The awkward thing about this site is that it is greasy and charged at once. A helix offers leucine, phenylalanine and alanine side chains, but glutamates and a lysine sit among them, and a nearby loop adds a threonine and a tryptophan. A binder has to cover the oily part without leaving the charges unanswered. The target is the cytotoxic translational repressor of a toxin-antitoxin stability system from Candidatus Desulfovibrio trichonymphae, and the binder is a nanobody. All structures and outcomes here were computed from models and interface scores; nothing was measured at the bench.

Target sequence: MWTVKIHKKVKKTLKAPPVPVQKAVELLTFELRAGGPVAGTWPNYGKLGDNKHHCHLKKGKPAYVAVWLEVKKETQTIEVTYVGTHGKAPY

Starting nanobody: DVQLQESGGGLVQAGGSLRLSCAASGSSLNFLAMGWWRQAPGKEREFVARIDSDGDTALADSVKGRFTISIDSAENTLALQMNRLKPEDTAVYYCFAFGTKAYWGQGTQVTVSS

The two are predicted to dock like this:
Amino acid sequence: MWTVKIHKKVKKTLKAPPVPVQKAVELLTFELRAGGPVAGTWPNYGKLGDNKHHCHLKKGKPAYVAVWLEVKKETQTIEVTYVGTHGKAPY
Amino acid sequence: DVQLQESGGGLVQAGGSLRLSCAASGSSLNFLAMGWWRQAPGKEREFVARIDSDGDTALADSVKGRFTISIDSAENTLALQMNRLKPEDTAVYYCFAFGTKAYWGQGTQVTVSS
Repeated sequence: MWTVKIHKKVKKTLKAPPVPVQKAVELLTFELRAGGPVAGTWPNYGKLGDNKHHCHLKKGKPAYVAVWLEVKKETQTIEVTYVGTHGKAPY
Repeated sequence: DVQLQESGGGLVQAGGSLRLSCAASGSSLNFLAMGWWRQAPGKEREFVARIDSDGDTALADSVKGRFTISIDSAENTLALQMNRLKPEDTAVYYCFAFGTKAYWGQGTQVTVSS
């Protein structure tokens, strides 16, 4: 079981995306808690280096993405640092 | 409150098939997703498959082409058809349902012998 934290900046904007994207975020965070930072079944999942991971949240346009960090391996802690459109993603 | 009950596990020869079922009962049965995770001895729990409320499915790469997930929403019953089973599929299989919170079944043992 992994701890998943949502960065304060992300928490402030979690209601801005369309409802299907919001629900995808809820499902993603559940799966990260249950299985850790590798979410290979999510669309366009990839590692970005520096213990950073991303995926698309729903198919379609505009594309919404999530970015998360593996904070420390020893503590099994993940922090979600971005939820938003692909064009503003920090990668 | 929600209860999940798995069935269909057992012992099967490699190359064989099993069909797991998970019946959901309780007060709030409008889930965002249902699915299966598995855990082999000495390993962490591993994602197997999910199906969401839109009918979209996802399967772990290790089971794609061999496993099929389906749901009977009228009966709130989830199924996992497992074909061409391999010894590495041996695990306890847990049904999950995700809504306002996560619910887990007690697990059903699947053992694949060579």

Numbers simply count along each chain. On the target, K23, E26, L27, F30, E31, A34 and G35 lie on helices, Q76 on a strand, and T41, W42, K58 and K59 round out the site. The edited positions are all the binder's. At the start, its F96, F98 and A102 (CDR3) and framework W104 met F30, framework W37 lay along E31, A34 and G35, and framework F47 covered T41.

Step 1 was R50→N. R50, in CDR2, rested against the target's E31 and W42 and formed a salt bridge with E31. The R50→N variant's grip on the target was predicted to be much looser than before, so the template stayed put. The model gave no trustworthy placement for N50. Asparagine is shorter and uncharged, so it probably could not replace the charge pairing with E31.

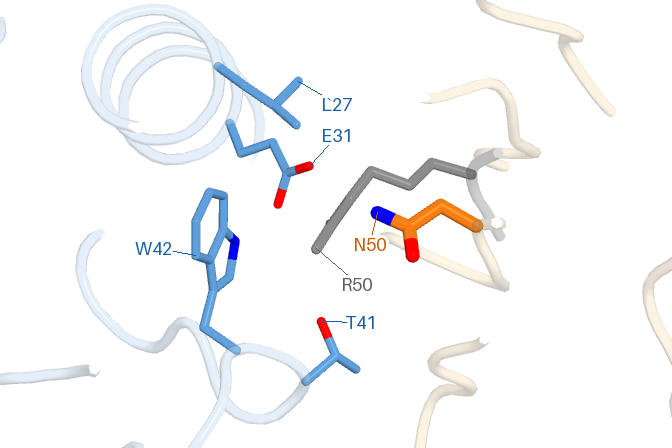
Close-up of R50→N with target residues L27, E31, T41 and W42; old side chain gray, new one orange, target blue. These views use one predicted model apiece and draw its polar contacts as dashes; the description keeps to bonds found in a majority of the models.

Step 2 combined A33→R+R50→E+A58→P. A33 (CDR1) touched L27, R50 held E31 and W42, and A58 (CDR2) sat on T41. The interaction made by this variant was predicted to lose a great deal of strength against the template, which was kept. None of the three new residues was placed reliably. Glutamate facing the target's E31 would put like charges together, a likely contributor, though the edits can't be separated.

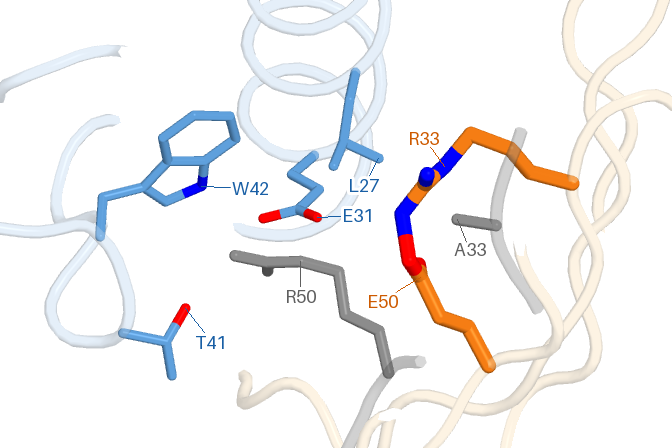
Close-up of R50→E and A33→R, with target residues L27, E31, T41 and W42.

Step 3 was R50→Y, again replacing the arginine that paired with E31 and touched W42. Predicted affinity for the R50→Y variant went down sharply, and the template was unchanged. Y50 had no dependable modelled position. Tyrosine has bulk and an aromatic ring but no positive charge, which suggests that size alone does not stand in for arginine here.

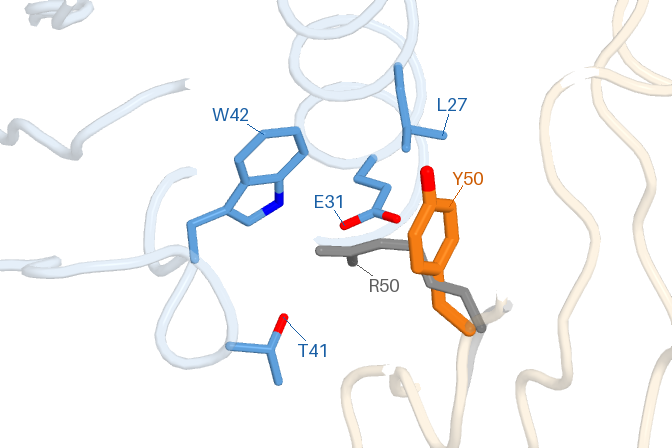
Close-up of R50→Y, laid onto the earlier design's pose, with target residues L27, E31, T41 and W42.

Step 4 was F98→Y. F98, in CDR3, lay against E26, L27 and F30 of the target helix. After F98→Y, the binder was predicted to show about the same affinity as the template, and the edit was not carried forward. Y98 still met E26 and F30 but no longer L27. Tyrosine keeps the aromatic ring, which probably explains why so little changed.

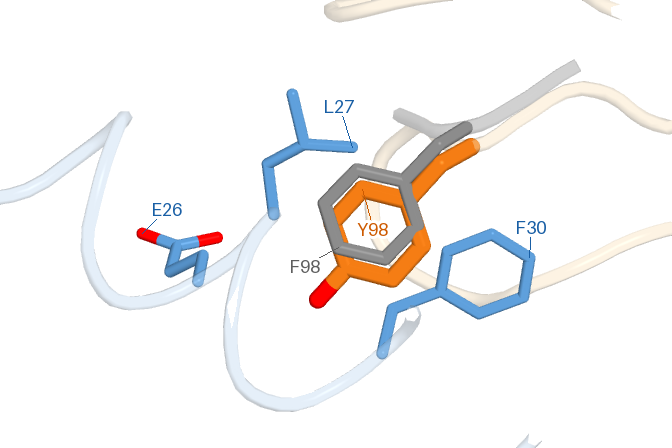
Close-up of F98→Y with target residues E26, L27 and F30.

Step 5 paired A58→Y+A102→P. A58 touched the target's T41, and A102 (CDR3) touched F30. The double variant's grip was predicted to be looser than before, so neither edit was kept. Both new residues held on to the old contacts, but the salt bridge between the binder's D54 and the target's K58 disappeared. That lost charge pair may account for part of the drop; which edit caused it is unclear.

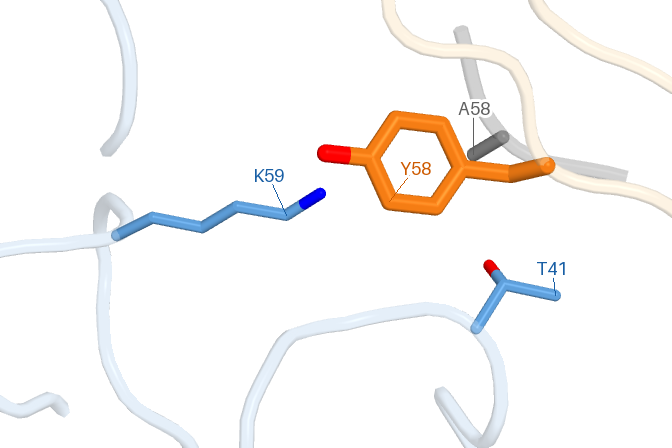
Close-up of A58→Y with target residues T41 and K59.

Step 6 was R50→H+D54→S. This touched two charged CDR2 residues: R50, paired with E31, and D54, paired with the target's K58. The interaction made by the double variant was predicted to lose strength against the template, which stayed as it was. Neither H50 nor S54 was placed with confidence. Serine carries no charge and histidine is at best a weak stand-in for arginine, so both charge pairs were probably weakened.

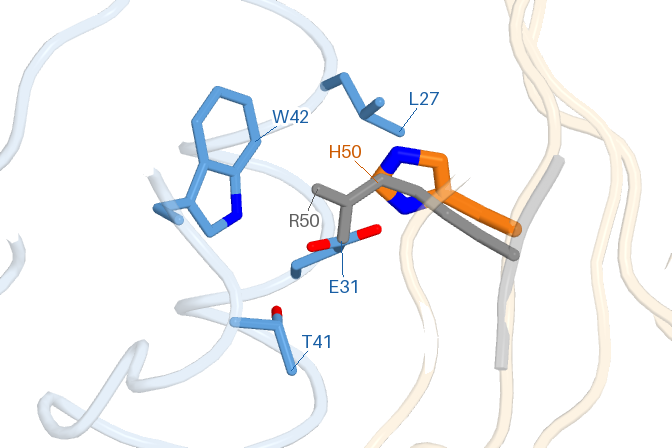
Close-up of R50→H with target residues L27, E31, T41 and W42.

Step 7 was R50→Q+D54→W, at the same two charge-pairing positions. Predicted affinity for this variant went down by a wide margin, and the template was retained. The model could not settle either side chain. Glutamine and tryptophan are both uncharged, so neither could rebuild the salt bridges to E31 and K58.

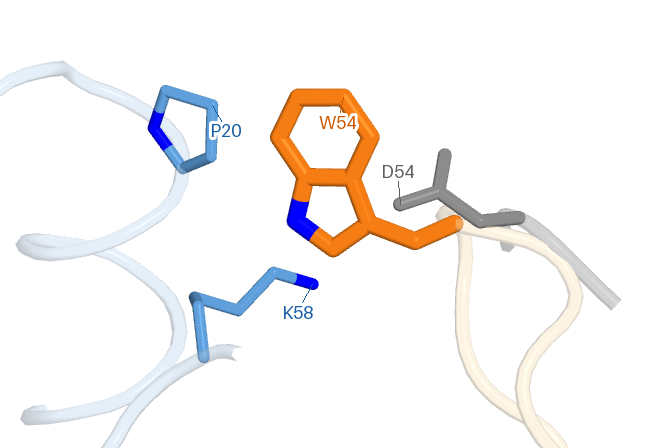
Close-up of D54→W, laid onto the earlier design's pose, with target residues P20 and K58.

Step 8 was L32→D+A58→S. L32, in CDR1, lay against the target's K23, and A58 against T41. After these edits, the binder was predicted to show near parity in affinity with the template, and they were not carried forward. D32 gained a salt bridge with K23, while S58 only grazed T41, R50 came away from W42 and the D54 pairing with K58 was lost. The new charge pair was plausibly offset by those losses.

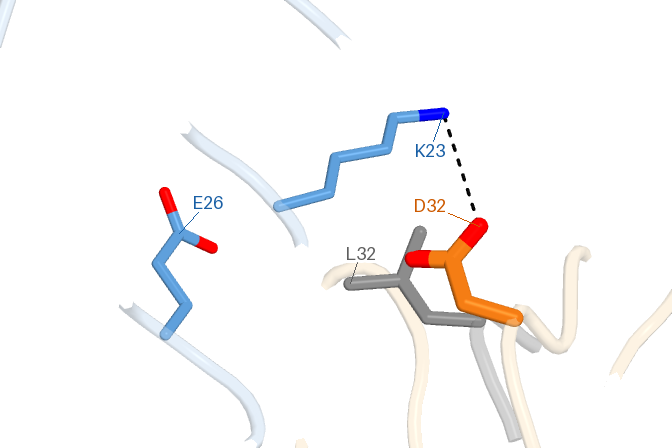
Close-up of L32→D with target residues K23 and E26.

Step 9 was L32→I+A102→G. L32 touched K23, and A102 touched F30. The double variant's grip on the target was predicted to be tighter than before, so I32 and G102 both entered the template. I32 kept the K23 contact and G102 made only a slight one with F30. Framework W104 now also reached A34, while R50 let go of W42. Perhaps the smaller glycine eased the fit around F30, but the two edits were not tested apart.

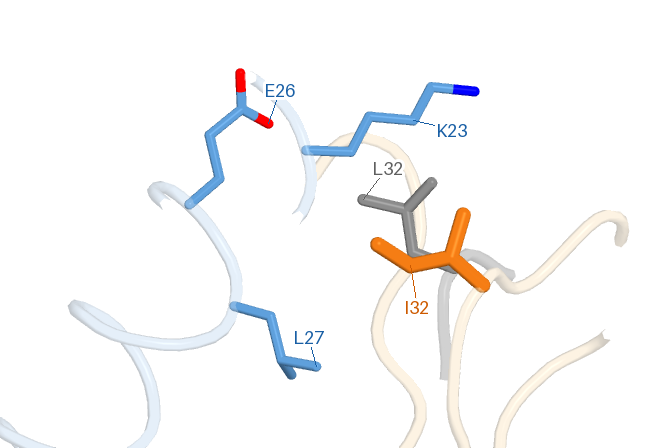
Close-up of L32→I with target residues K23, E26 and L27.

Step 10 was F96→M alone. F96, in CDR3, lay against the target's F30. The interaction made by the F96→M variant was predicted to gain strength over the running best, and M96 was carried forward. It still covered F30. Methionine is hydrophobic and flexible, so it may have fitted that ring better than a rigid phenylalanine did.

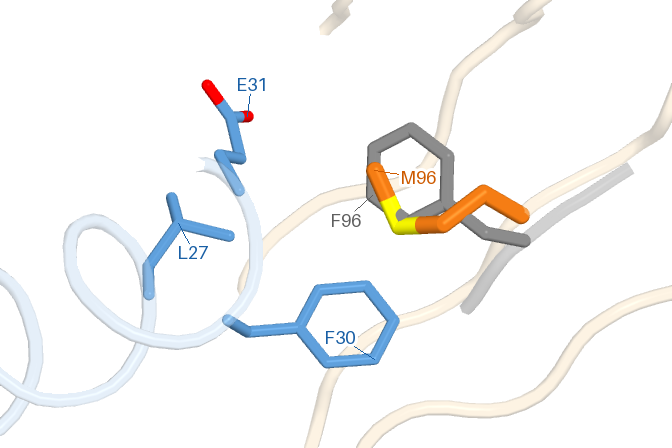
Close-up of F96→M with target residues L27, F30 and E31.

Step 11 was R50→L+A58→L+G102→M. R50 still paired with E31, while A58 and G102 made only slight contacts with T41 and F30. Predicted affinity for the triple variant went down heavily, leaving the template alone. No new side chain had a reliable position. Leucine cannot answer the charge on E31, which is one likely reason among three edits.

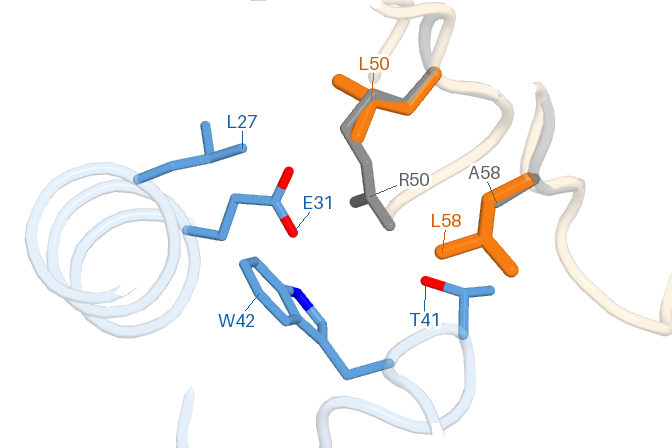
Close-up of R50→L and A58→L, laid onto the earlier design's pose, with target residues L27, E31, T41 and W42.

Step 12 was A33→M+A58→T+G102→S. A33 touched L27; the other two sat lightly by T41 and F30. After these edits, the binder was predicted to show a large loss in affinity relative to the template, which did not change. Yet M33 kept L27, and T58 and S102 made fuller contact than their predecessors. The contacts do not explain this result.

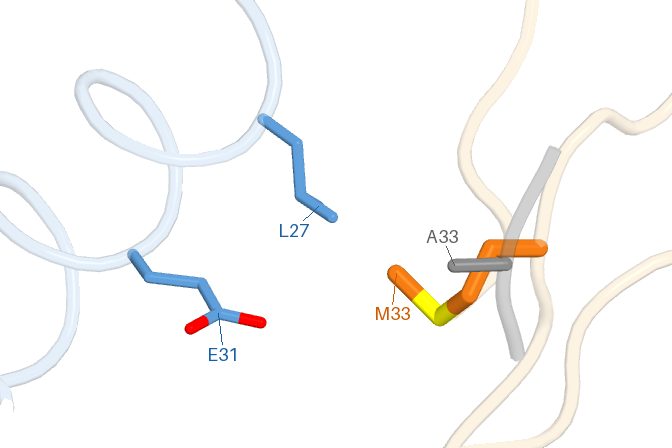
Close-up of A33→M with target residues L27 and E31.

Step 13 was A33→V+R50→S+A58→R. A33 touched L27, R50 held E31 through its salt bridge, and A58 just reached T41. The triple variant's grip was predicted to be tighter than before, so V33, S50 and R58 all joined the template. V33 stayed on L27 and S50 made no steady contact. R58 formed a salt bridge with E31, hydrogen-bonded to T41 and lay against T41 and W42; W37 lost G35. The positive charge facing E31 had in effect moved from position 50 to 58, which probably made the loss of R50 tolerable.

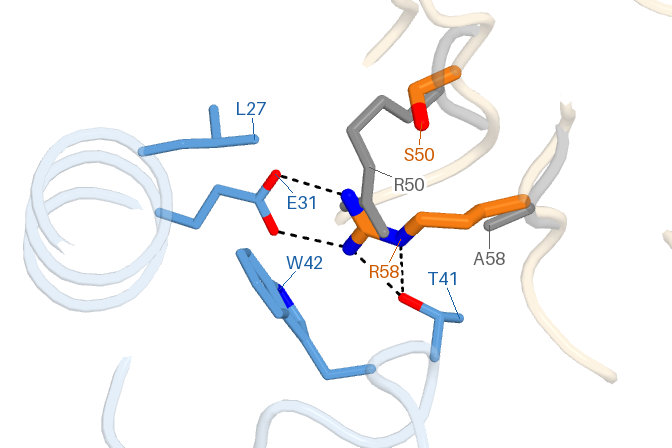
Close-up of A58→R and R50→S with target residues L27, E31, T41 and W42.

Step 14 was T100→A+G102→S+Y103→V, all in CDR3. T100 lightly touched E26, while G102 and Y103 lightly touched F30. The interaction made by this variant was predicted to lose strength against the template, which was kept. S102 met F30 more fully, but A100 and V103 had no steady contact. Losing those two light touches may have mattered, though the evidence is thin.

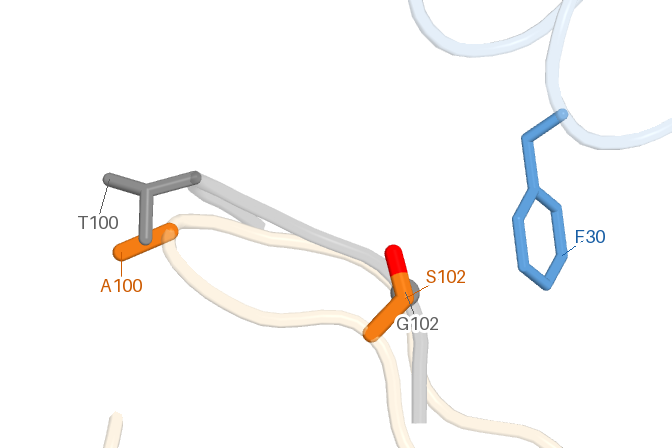
Close-up of G102→S and T100→A with target residue F30.

Step 15 was V33→H+D56→L+Y103→S. V33 covered L27, D56 (CDR2) sat near the target's K59, and Y103 brushed F30. Predicted affinity for the triple variant went down steeply, and the template stood. The whole pose shifted: H33 touched E26, L27 and F30, but F98 lost E26 and L27, and framework E44 lost its hydrogen bond to Q76. H33 seems to have occupied surface that F98 had been covering.

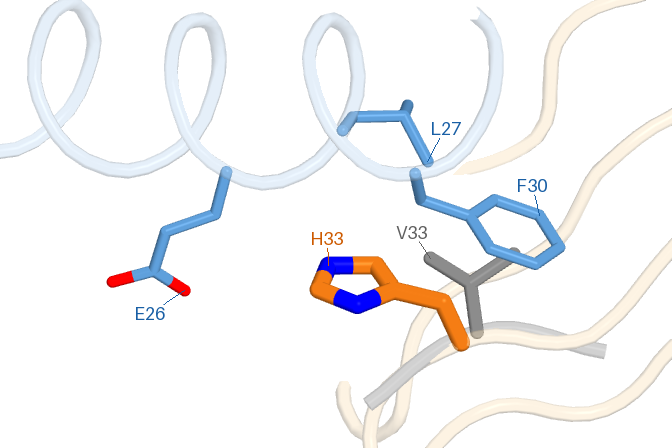
Close-up of V33→H, the old binder laid onto the new pose, with target residues E26, L27 and F30.

Step 16 was F98→S+M96→Y. M96 covered F30, and F98 spanned E26, L27 and F30. After these edits, the binder was predicted to show a large loss in affinity relative to the template, so neither was adopted. Neither side chain was placed convincingly. Serine is small and polar, a poor replacement for phenylalanine over a greasy patch.

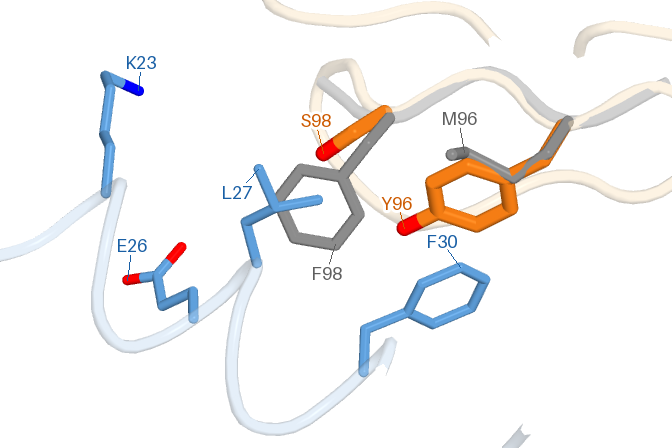
Close-up of F98→S and M96→Y, laid onto the earlier design's pose, with target residues K23, E26, L27 and F30.

Step 17 was D56→G+R58→S+L59→M, all in CDR2. D56 and L59 made slight contacts with K59 and T41, while R58 held E31, T41 and W42. The triple variant's grip was predicted to be far looser than before, and the template was unchanged. The new residues had no reliable placement. With serine at both 50 and 58, neither position offered E31 a positive charge, the likeliest problem.

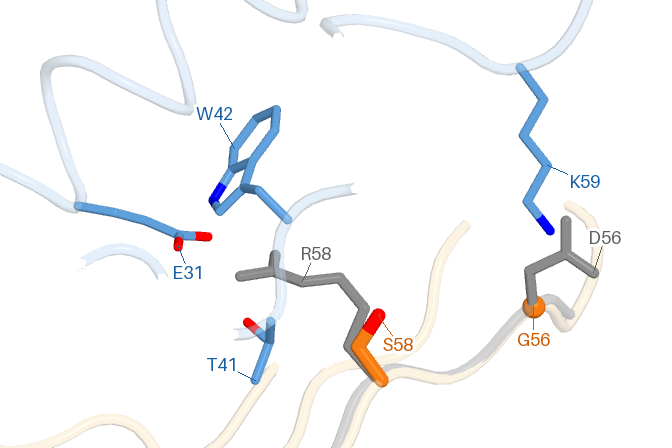
Close-up of R58→S and D56→G, laid onto the earlier design's pose, with target residues E31, T41, W42 and K59.

Step 18 was V33→K+F98→H+T100→V. V33 lay on L27, F98 on E26, L27 and F30, and T100 lightly by E26. The interaction made by this variant was predicted to lose much of its strength against the template, which remained. No trustworthy contacts were modelled for the three. Lysine and histidine are more polar than the residues they replaced, so they probably suited L27 and F30 less well.

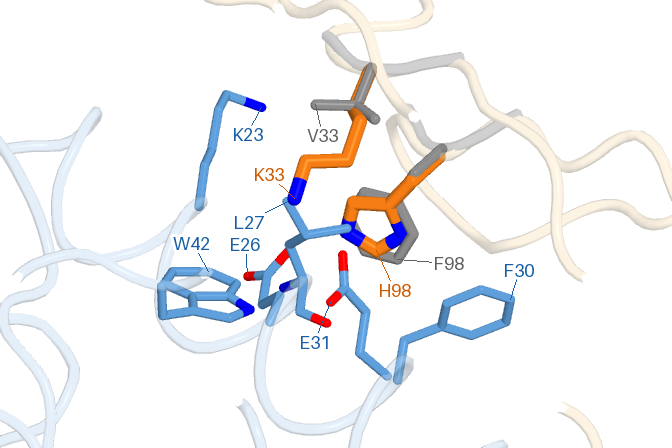
Close-up of F98→H and V33→K, laid onto the earlier design's pose, with target residues K23, E26, L27, F30, E31 and W42.

Step 19 was V33→P+R58→H+L59→S. V33 covered L27, R58 held E31, T41 and W42, and L59 grazed T41. Predicted affinity for the triple variant went down strongly, so the template stayed. The pose shifted again: H58 met L27 and W42 without the E31 salt bridge, P33 moved to E26 and F30, and F98 lost E26 and L27. The missing charge pair is a plausible cause, but not an isolated one.

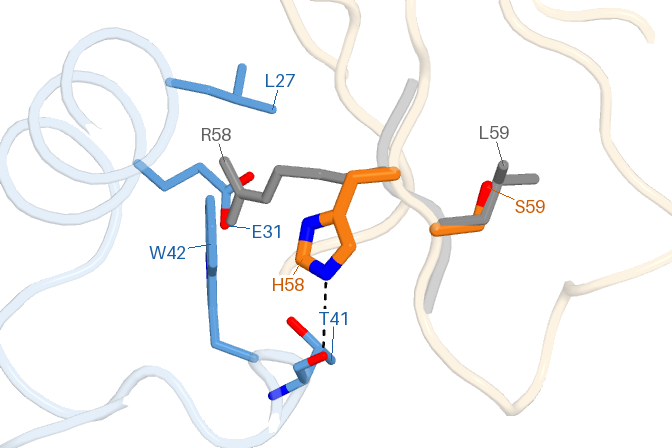
Close-up of R58→H and L59→S, the old binder laid onto the new pose, with target residues L27, E31, T41 and W42.

The overall best was therefore the template from step 13, carrying L32→I, A33→V, R50→S, A58→R, F96→M and A102→G. It was predicted to bind far more strongly than the start.

Final nanobody: DVQLQESGGGLVQAGGSLRLSCAASGSSLNFIVMGWWRQAPGKEREFVASIDSDGDTRLADSVKGRFTISIDSAENTLALQMNRLKPEDTAVYYCMAFGTKGYWGQGTQVTVSS

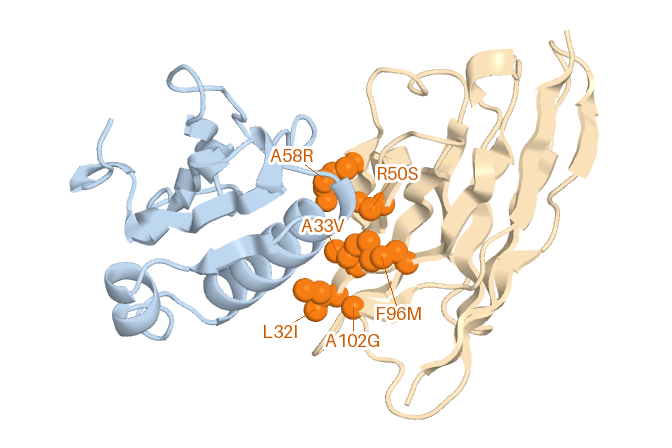
The whole final complex, target pale blue and binder pale orange, with the side chains that differ from the start as orange spheres.

So what do the predictions favor against this target? First, an arginine in CDR2 that answers E31. At position 50, asparagine or tyrosine alone cost a lot, and serine was accepted only alongside R58. Once R58 was in place, both variants that removed it fared far worse, though other edits came with them.

Second, hydrophobic cover for L27 and F30. Position 98 wants an aromatic ring: tyrosine roughly matched phenylalanine, while serine and histidine appeared only in losing combinations. Position 96 favored methionine over phenylalanine, the clearest single-edit gain. Position 33 looks best with a small hydrophobic residue such as alanine or valine; arginine, lysine, histidine, proline and methionine all came with large losses, never tested alone.

Third, I would keep position 102 small. Glycine arrived with a gain, while proline, methionine and serine came in losing sets. Isoleucine at 32 shares credit with that glycine, and aspartate there, despite pairing with K23, gave no net gain in its combination. Framework W37, E44, F47 and W104 also contribute contacts, but were never varied.

What to avoid, then, is leaving E31 without a positive partner, putting polar groups over L27 and F30, and counting contacts as proof: step 12 kept its contacts and still fell badly.